User: The target is acylphosphatase from sordariomyceta, and the binder is a nanobody, numbered sequentially along its chain.

Target: MAKRVYFLAHGGQVQGVGFRYFTQKRASEYGLTGWCRNTDNNKVEGEAQGDEDALKKLLKDIDEGPRSARVVKLDQEERDLVQDENDFAVRR

Starting nanobody: QLQLVESGGGLVQAGGSMRLSCAASGSIIDLIMGWHRQAPGKQRELVAAITRVGTYYDDSVKGRFTISRDNTKNTVYLQMNSLKVEDTAVYYCARRRDGSTTAYYWGQGTQVTVSS

Predicted complex (target, then binder):
């Protein structure tokens, strides 16, 4: 069953550590679509859509972060599904 | 095993200030350290965190609370200014467990009560 989740990762350190590309790679590996970007206030946000178990894997990876990241909190919110989304994009 | 001992809690009037301390039994410089609080009937929530390279504050405390640390004393501080009745809670010092952002090593907690 497909779901869509918004996420917001708060750092100590989440920007400048390859976080967006880490997220994109993991999302693509799990067959998820969506997007992520750096916010103006030193966080990483995005949305991911697909299989619920795949989403749980991605959210666990985001919660841990790449090696250089220091994630201190991860906010999550369910969102409505989006049609015709075919990839996971890194946004500006 | 890292041990955490909080101190500094108590009763304070609204608008007042209070400083909490958390003494750790070992080095904290490379750890993610934080303060959480639990108000009656509510879940424990992250208030502030400090890492080697940055800090985090919950929106409800920004501009009023300051987290800091003294790495030579292995101590984390929470300076709380302009206190409100809504800040009343048990405050816990915490260190994030390696490999998990949802599991922590916790202190025993210290009560902060803000009276009007």
């Amino acid at each position: 069953m497909a779901k869509r989740v918004y996420f917001l990762a708060h750092g100590g350190q989440v920007q400048g550590v390859g976080f967006r590309y880490f997220t994109q790679k993991r999302a693509s590996e799990y067959g998820l679509t969506g997007w992520c970007r750096n916010t103006d206030n030193n966080k990483v946000e995005g949305e991911a859509q697909g299989d619920e178990d795949a989403l749980k894997k991605l959210l666990k990876d985001i919660d841990e972060g790449p090696r250089s990241a220091r994630v201190v909190k991860l906010d999550q919110e369910e969102r409505d599904l989006v049609q015709d989304e075919n990839d996971f994009a890194v946004r500006r | 095993q890292l041990q955490l001992v909080e101190s500094g809690g108590g009763l304070v009037q609204a608008g007042g200030s209070m400083r909490l301390s958390c003494a750790a039994s070992g080095s904290i410089i490379d750890l993610i350290m934080g303060w959480h609080r639990q108000a009656p009937g509510k879940q424990r929530e992250l208030v502030a965190a400090i890492t080697r390279v940055g800090t985090y504050y919950d929106d409800s405390v920004k501009g009023r609370f300051t987290i800091s640390r003294d790495n030579t004393k292995n101590t984390v501080y929470l300076q709380m200014n302009s206190l409100k009745v809504e800040d009343t809670a048990v405050y816990y010092c915490a260190r994030r467990r390696d490999g998990s952002t949802t599991a922590y090593y916790w202190g025993q907690g210290t009560q902060v009560t803000v009276s009007s």

Advisor: All structures and outcomes here are computed predictions, with no experimental check behind them.

User: What do R96K and D98R, both in the nanobody's CDR3, do in the first round?

Advisor: The pair is predicted to be advantageous and is carried forward. The starting design has no reliable placement on the target. Now Lys96 forms a salt bridge with target Asp63 and a hydrogen bond to the Val71 backbone. Binder Arg98 bonds to the backbone of target Pro66 and Arg67 and rests against Arg67, though near the like-charged Arg70. This round cannot divide the credit between them.

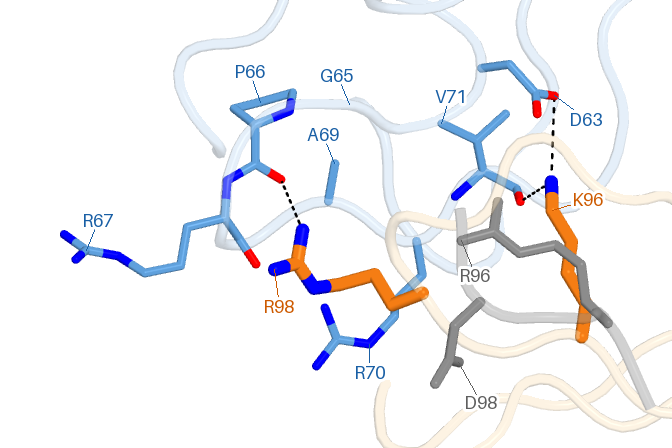
R96K and D98R near target Asp63, Pro66, Arg67 and Val71, with the old binder laid onto the new pose, old side chains gray, new ones orange and target residues blue. Here and below, any dashes link polar atoms that lie close in one sampled model; only those that persist from model to model count as bonds in the text.

User: What happens with K96Y?

Advisor: It is expected to reduce affinity sharply, so Lys96 stays. The model no longer places the binder with confidence. Tyrosine is bulky and neutral, and probably cannot replace lysine's charge pairing with target Asp63.

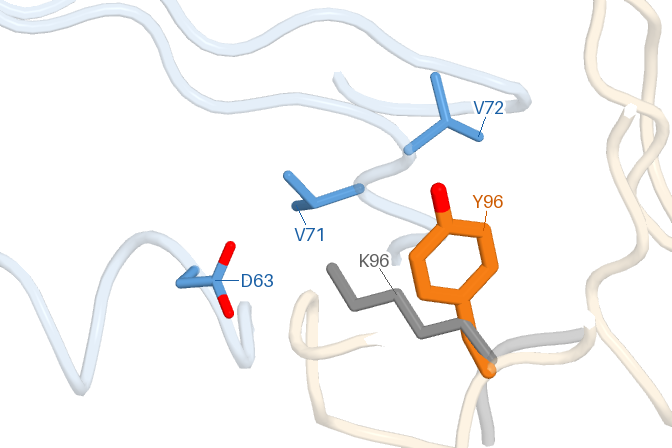
K96Y laid onto the earlier pose, beside target Asp63, Val71 and Val72.

User: And K96Q together with T101S?

Advisor: This variant is expected to be a much weaker binder and is dropped. Its placement is uncertain too. Binder Thr101 only grazes target Lys60 and Asp63 beforehand, so the likelier cause is that glutamine cannot form the salt bridge, although the substitutions are not separated here.

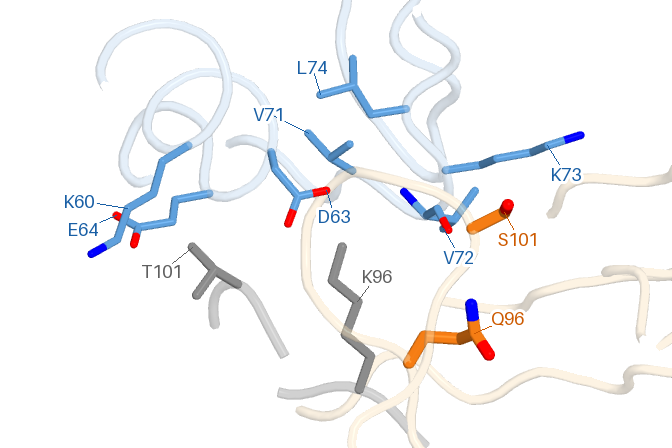
K96Q and T101S laid onto the earlier pose, near target Lys60, Asp63 and Val71.

User: How about K96I?

Advisor: It is predicted to be damaging and is not kept. Isoleucine's side chain can neither pair with target Asp63 nor bond to the Val71 backbone, and no dependable pose emerges. Aromatic, polar and aliphatic replacements all fall short, suggesting that lysine's positive charge matters.

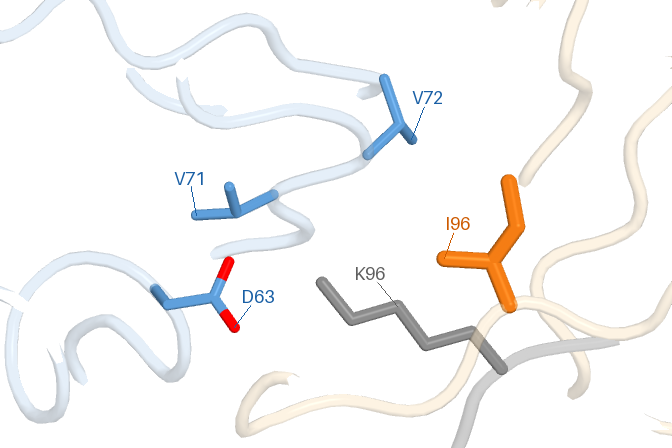
K96I with target Asp63, Val71 and Val72.

User: What does I32V do in CDR1?

Advisor: Affinity is expected to fall, so Ile32 remains. Both side chains sit against target Arg70 and Val72, and binder Thr51 gains a contact with target Gly12. The contacts show no obvious loss, though valine, one carbon smaller, may fill the space less well.

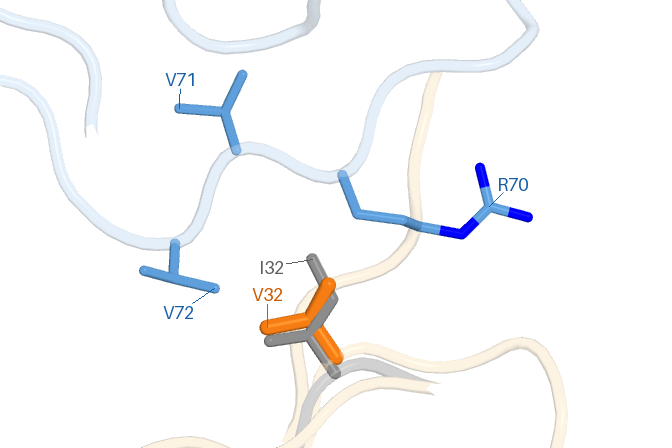
I32V beside target Arg70, Val71 and Val72.

User: What about R98N with T101S?

Advisor: The pair is predicted to be tolerated, with little change, and does not displace the best design so far. Asn98 gives up arginine's bonds to the backbone of target Pro66 and Arg67 and only brushes Glu64. Binder Ser101 gains a backbone hydrogen bond to target Asp63, which may offset that loss.

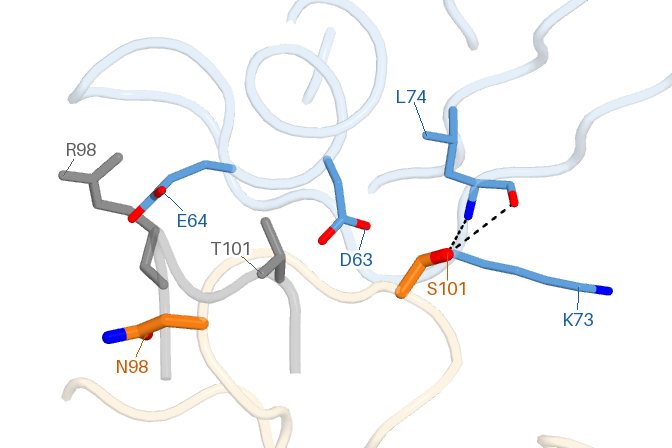
R98N and T101S near target Asp63 and Glu64, with the old binder laid onto the new pose.

User: How does A49F in CDR2 fare?

Advisor: It is predicted to be severely damaging and is discarded. Ala49 fits its methyl group against target Val72, whereas the phenylalanine variant has no convincing placement. The ring probably needs more room than this spot offers.

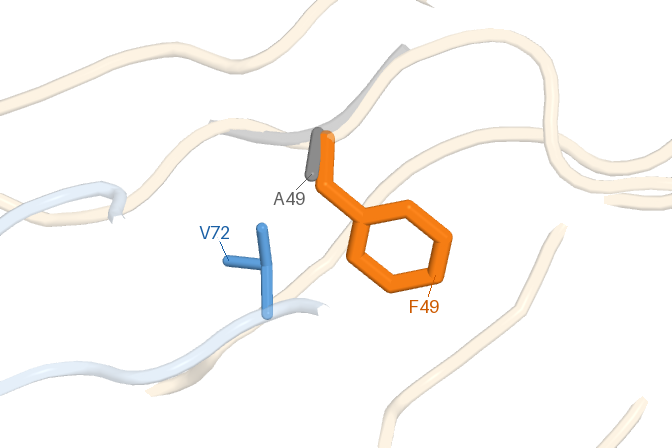
A49F next to target Val72.

User: And A49D?

Advisor: A weaker binder is expected, so Ala49 is retained. The pose is again uncertain. Aspartate would put a charge where alanine meets the hydrophobic target Val72, and removing water from that charge is likely to be costly.

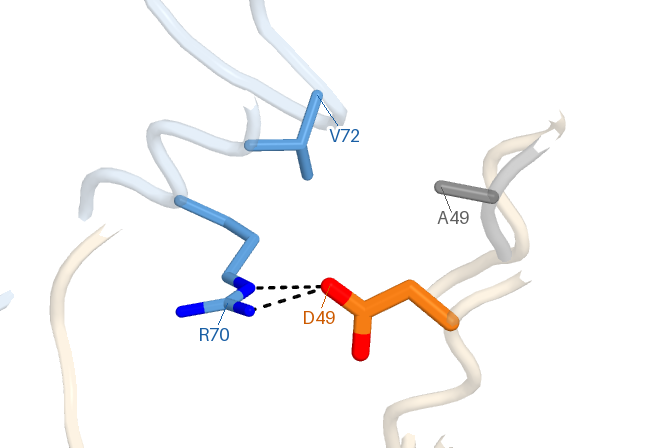
A49D with target Arg70 and Val72.

User: What comes of R52P, also in CDR2?

Advisor: It is expected to enhance affinity and joins the best design so far. Arg52 has no consistent partner on the target, while Pro52 lightly touches target Arg70, and neighboring binder Val53 now settles against that arginine. Proline may steady the loop, and removing a positive charge near Arg70 may also help.

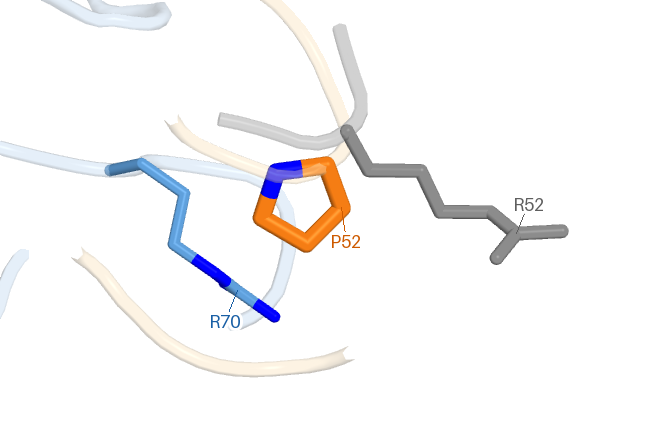
R52P beside target Arg70.

User: What is the effect of I28V in CDR1?

Advisor: This substitution is predicted to be advantageous and is carried forward too. Neither isoleucine nor valine makes a lasting contact with the target, so the contacts do not explain the gain. An indirect effect on CDR1's shape is possible.

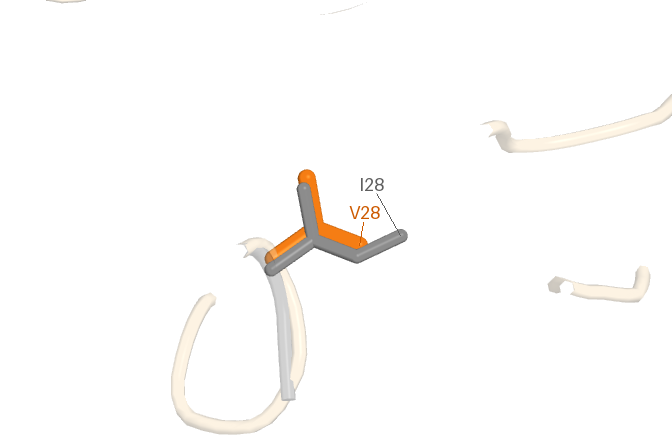
I28V, with no target residue close enough to draw.

User: How does R98S with T101S compare?

Advisor: The combination is expected to be a far weaker binder and is not adopted. In the best design so far, Arg98 bonds to the backbone of target Glu64, Gly65 and Pro66 and lies against Glu64 and Arg70. Ser98 offers just a hydrogen bond to Glu64. Binder Ser101 trades threonine's packing against target Asp63 for hydrogen bonds to it and contact with target Lys73.

Nearby, binder Lys96 leaves target Val72 and gains a bond to the Asp63 backbone, while binder Gly99 shifts its backbone bond from target Asp63 to Glu64. Losing arginine's reach may unsettle the loop, but the substitutions are not isolated, and Asn98 with Ser101 is tolerated in an earlier design, so arginine is not always required.

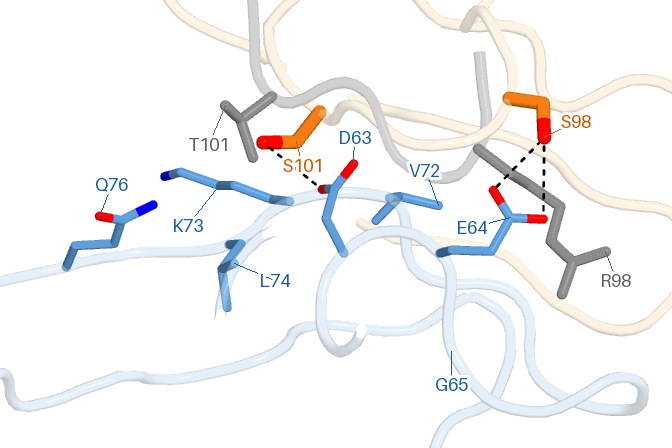
R98S and T101S with target Asp63, Glu64, Gly65 and Lys73.

User: What does V53L do?

Advisor: It is expected to reduce affinity, and Val53 stays. Valine nestles against target Gln13 and Arg70, while leucine only skims Gly12 and Gln13. The longer side chain seems to fit less well, despite a new contact between binder Thr101 and target Leu74.

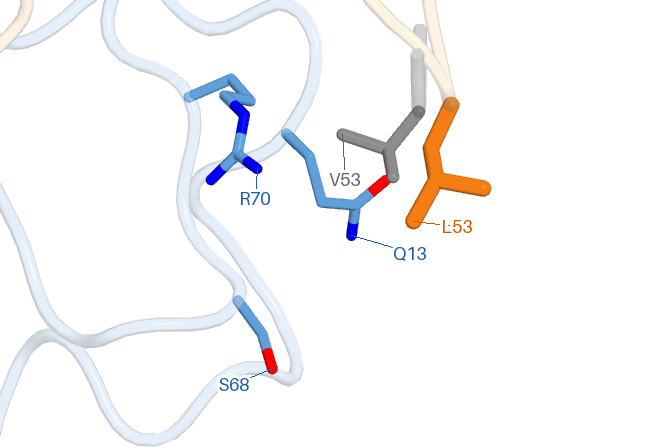
V53L near target Gln13, Ser68 and Arg70.

User: What if P52R puts the original residue back?

Advisor: The reversal is predicted to be damaging, so Pro52 is kept. Proline's light contact with target Arg70 disappears, and arginine again finds no steady partner, in agreement with the earlier round at this position.

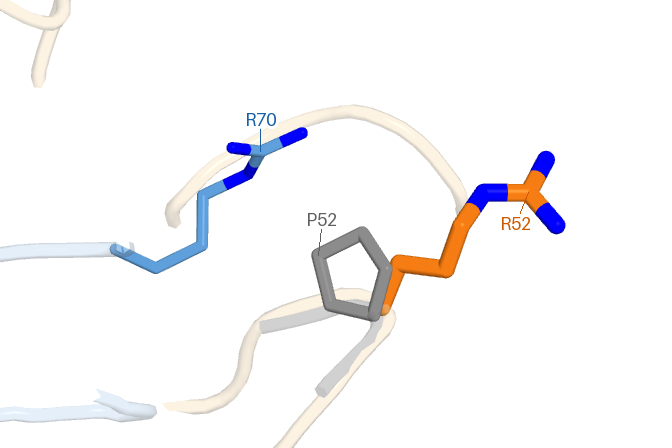
P52R beside target Arg70.

User: And Y56S in CDR2?

Advisor: A large drop in affinity is expected, and the substitution is rejected. Tyr56 lies against target His10 and Val72 and hydrogen-bonds to Lys73. Serine makes only glancing contact with target Gly11, Gly12 and Val72. It keeps a hydroxyl but apparently lacks the ring's surface and reach.

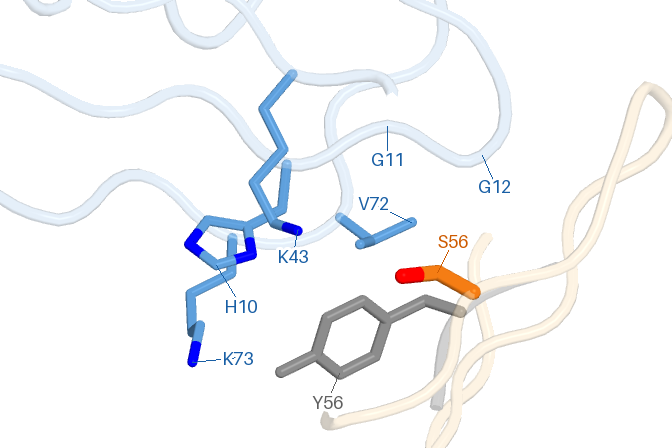
Y56S with target His10, Gly11, Gly12, Val72 and Lys73.

User: How does G99Y in CDR3 turn out?

Advisor: It is expected to give a weaker binder, so Gly99 remains. Tyrosine leans on target Glu64, but glycine's backbone bond to target Asp63 is gone. Binder Lys96 loses contact with target Val72 and gains a bond to the Asp63 backbone. Binder Arg98 loses its packing against target Glu64 and its bond to the Gly65 backbone, gaining one to the Arg67 backbone. Glycine probably allows a loop shape that tyrosine disturbs.

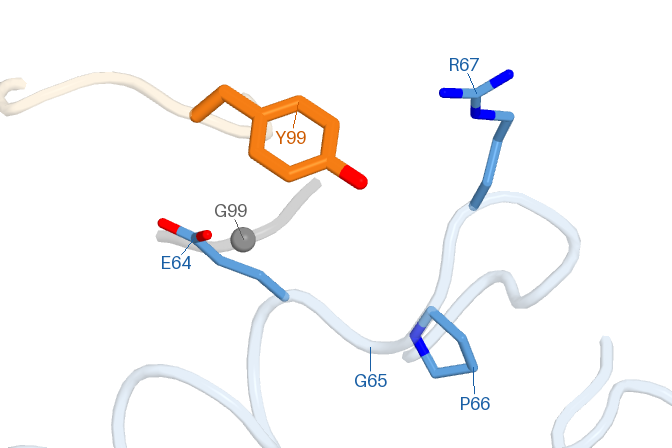
G99Y near target Glu64, Gly65, Pro66 and Arg67, with the old binder laid onto the new pose.

User: What about I32M?

Advisor: Methionine is predicted to be tolerated, leaving things about level, and Ile32 is retained. Met32 keeps the contact with target Arg70 but not Val72. Given the valine result, hydrophobic volume close to isoleucine's may matter more than touching both.

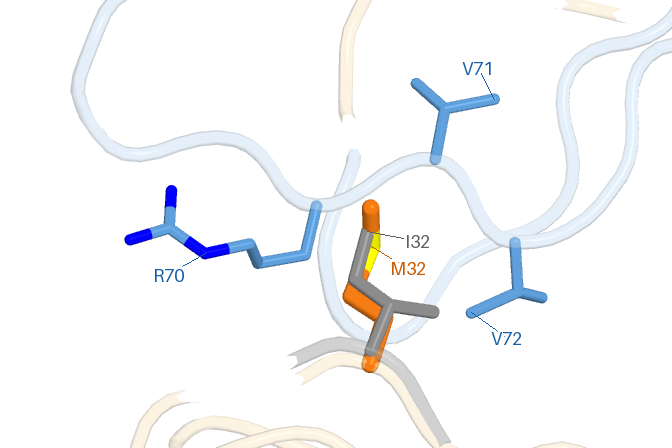
I32M beside target Arg70, Val71 and Val72.

User: What do I32W and G54N do together?

Advisor: They are predicted to be highly damaging, and neither is kept. Beforehand, binder Ile32 meets target Arg70 and Val72, and binder Gly54 just reaches target Gly12. Afterward, the binder cannot be placed reliably. Tryptophan may be too large, or asparagine may distort CDR2, and this round cannot tell which.

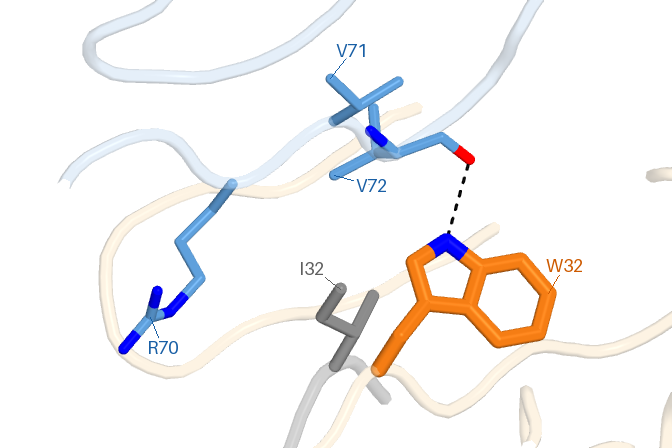
I32W with target Arg70, Val71 and Val72.

User: Which design is best overall?

Advisor: It carries I28V, R52P, R96K and D98R. It is expected to be a much stronger binder than the start, although its modelled interface is only moderately confident.

Final nanobody: QLQLVESGGGLVQAGGSMRLSCAASGSVIDLIMGWHRQAPGKQRELVAAITPVGTYYDDSVKGRFTISRDNTKNTVYLQMNSLKVEDTAVYYCARKRRGSTTAYYWGQGTQVTVSS

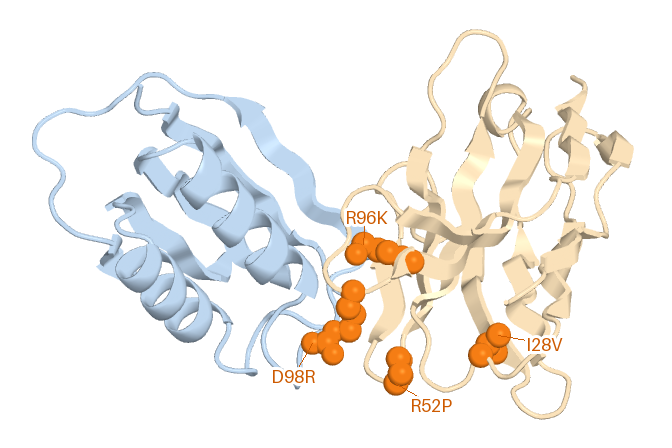
The whole final complex, with the target pale blue, the binder pale orange and side chains that differ from the start as orange spheres.

User: What does this target want from a binder?

Advisor: The predictions favor a CDR3 organized around target Asp63, with a salt bridge from Lys96, backbone hydrogen bonds from Gly99 and Ser100, and packing from Thr101. Binder Arg98 suits the target backbone from Glu64 to Pro66, though its contribution is never tested alone.

They also favor close packing around target Val72, using a medium hydrophobic side chain at binder position 32, framework Leu46, a small nonpolar residue at 49 and Tyr56, which also reaches target His10 and Lys73. Binder Thr51 and Val53 cover target Arg70, with proline preferred to arginine between them. Valine is favored at binder position 28 for reasons the contacts leave open.

In the binder, the predictions argue against neutral replacements at 96, bulk or negative charge at 49, tyrosine at 99, leucine at 53, and smaller side chains at 32 or 56. The pairs R98S with T101S and I32W with G54N are also disfavored.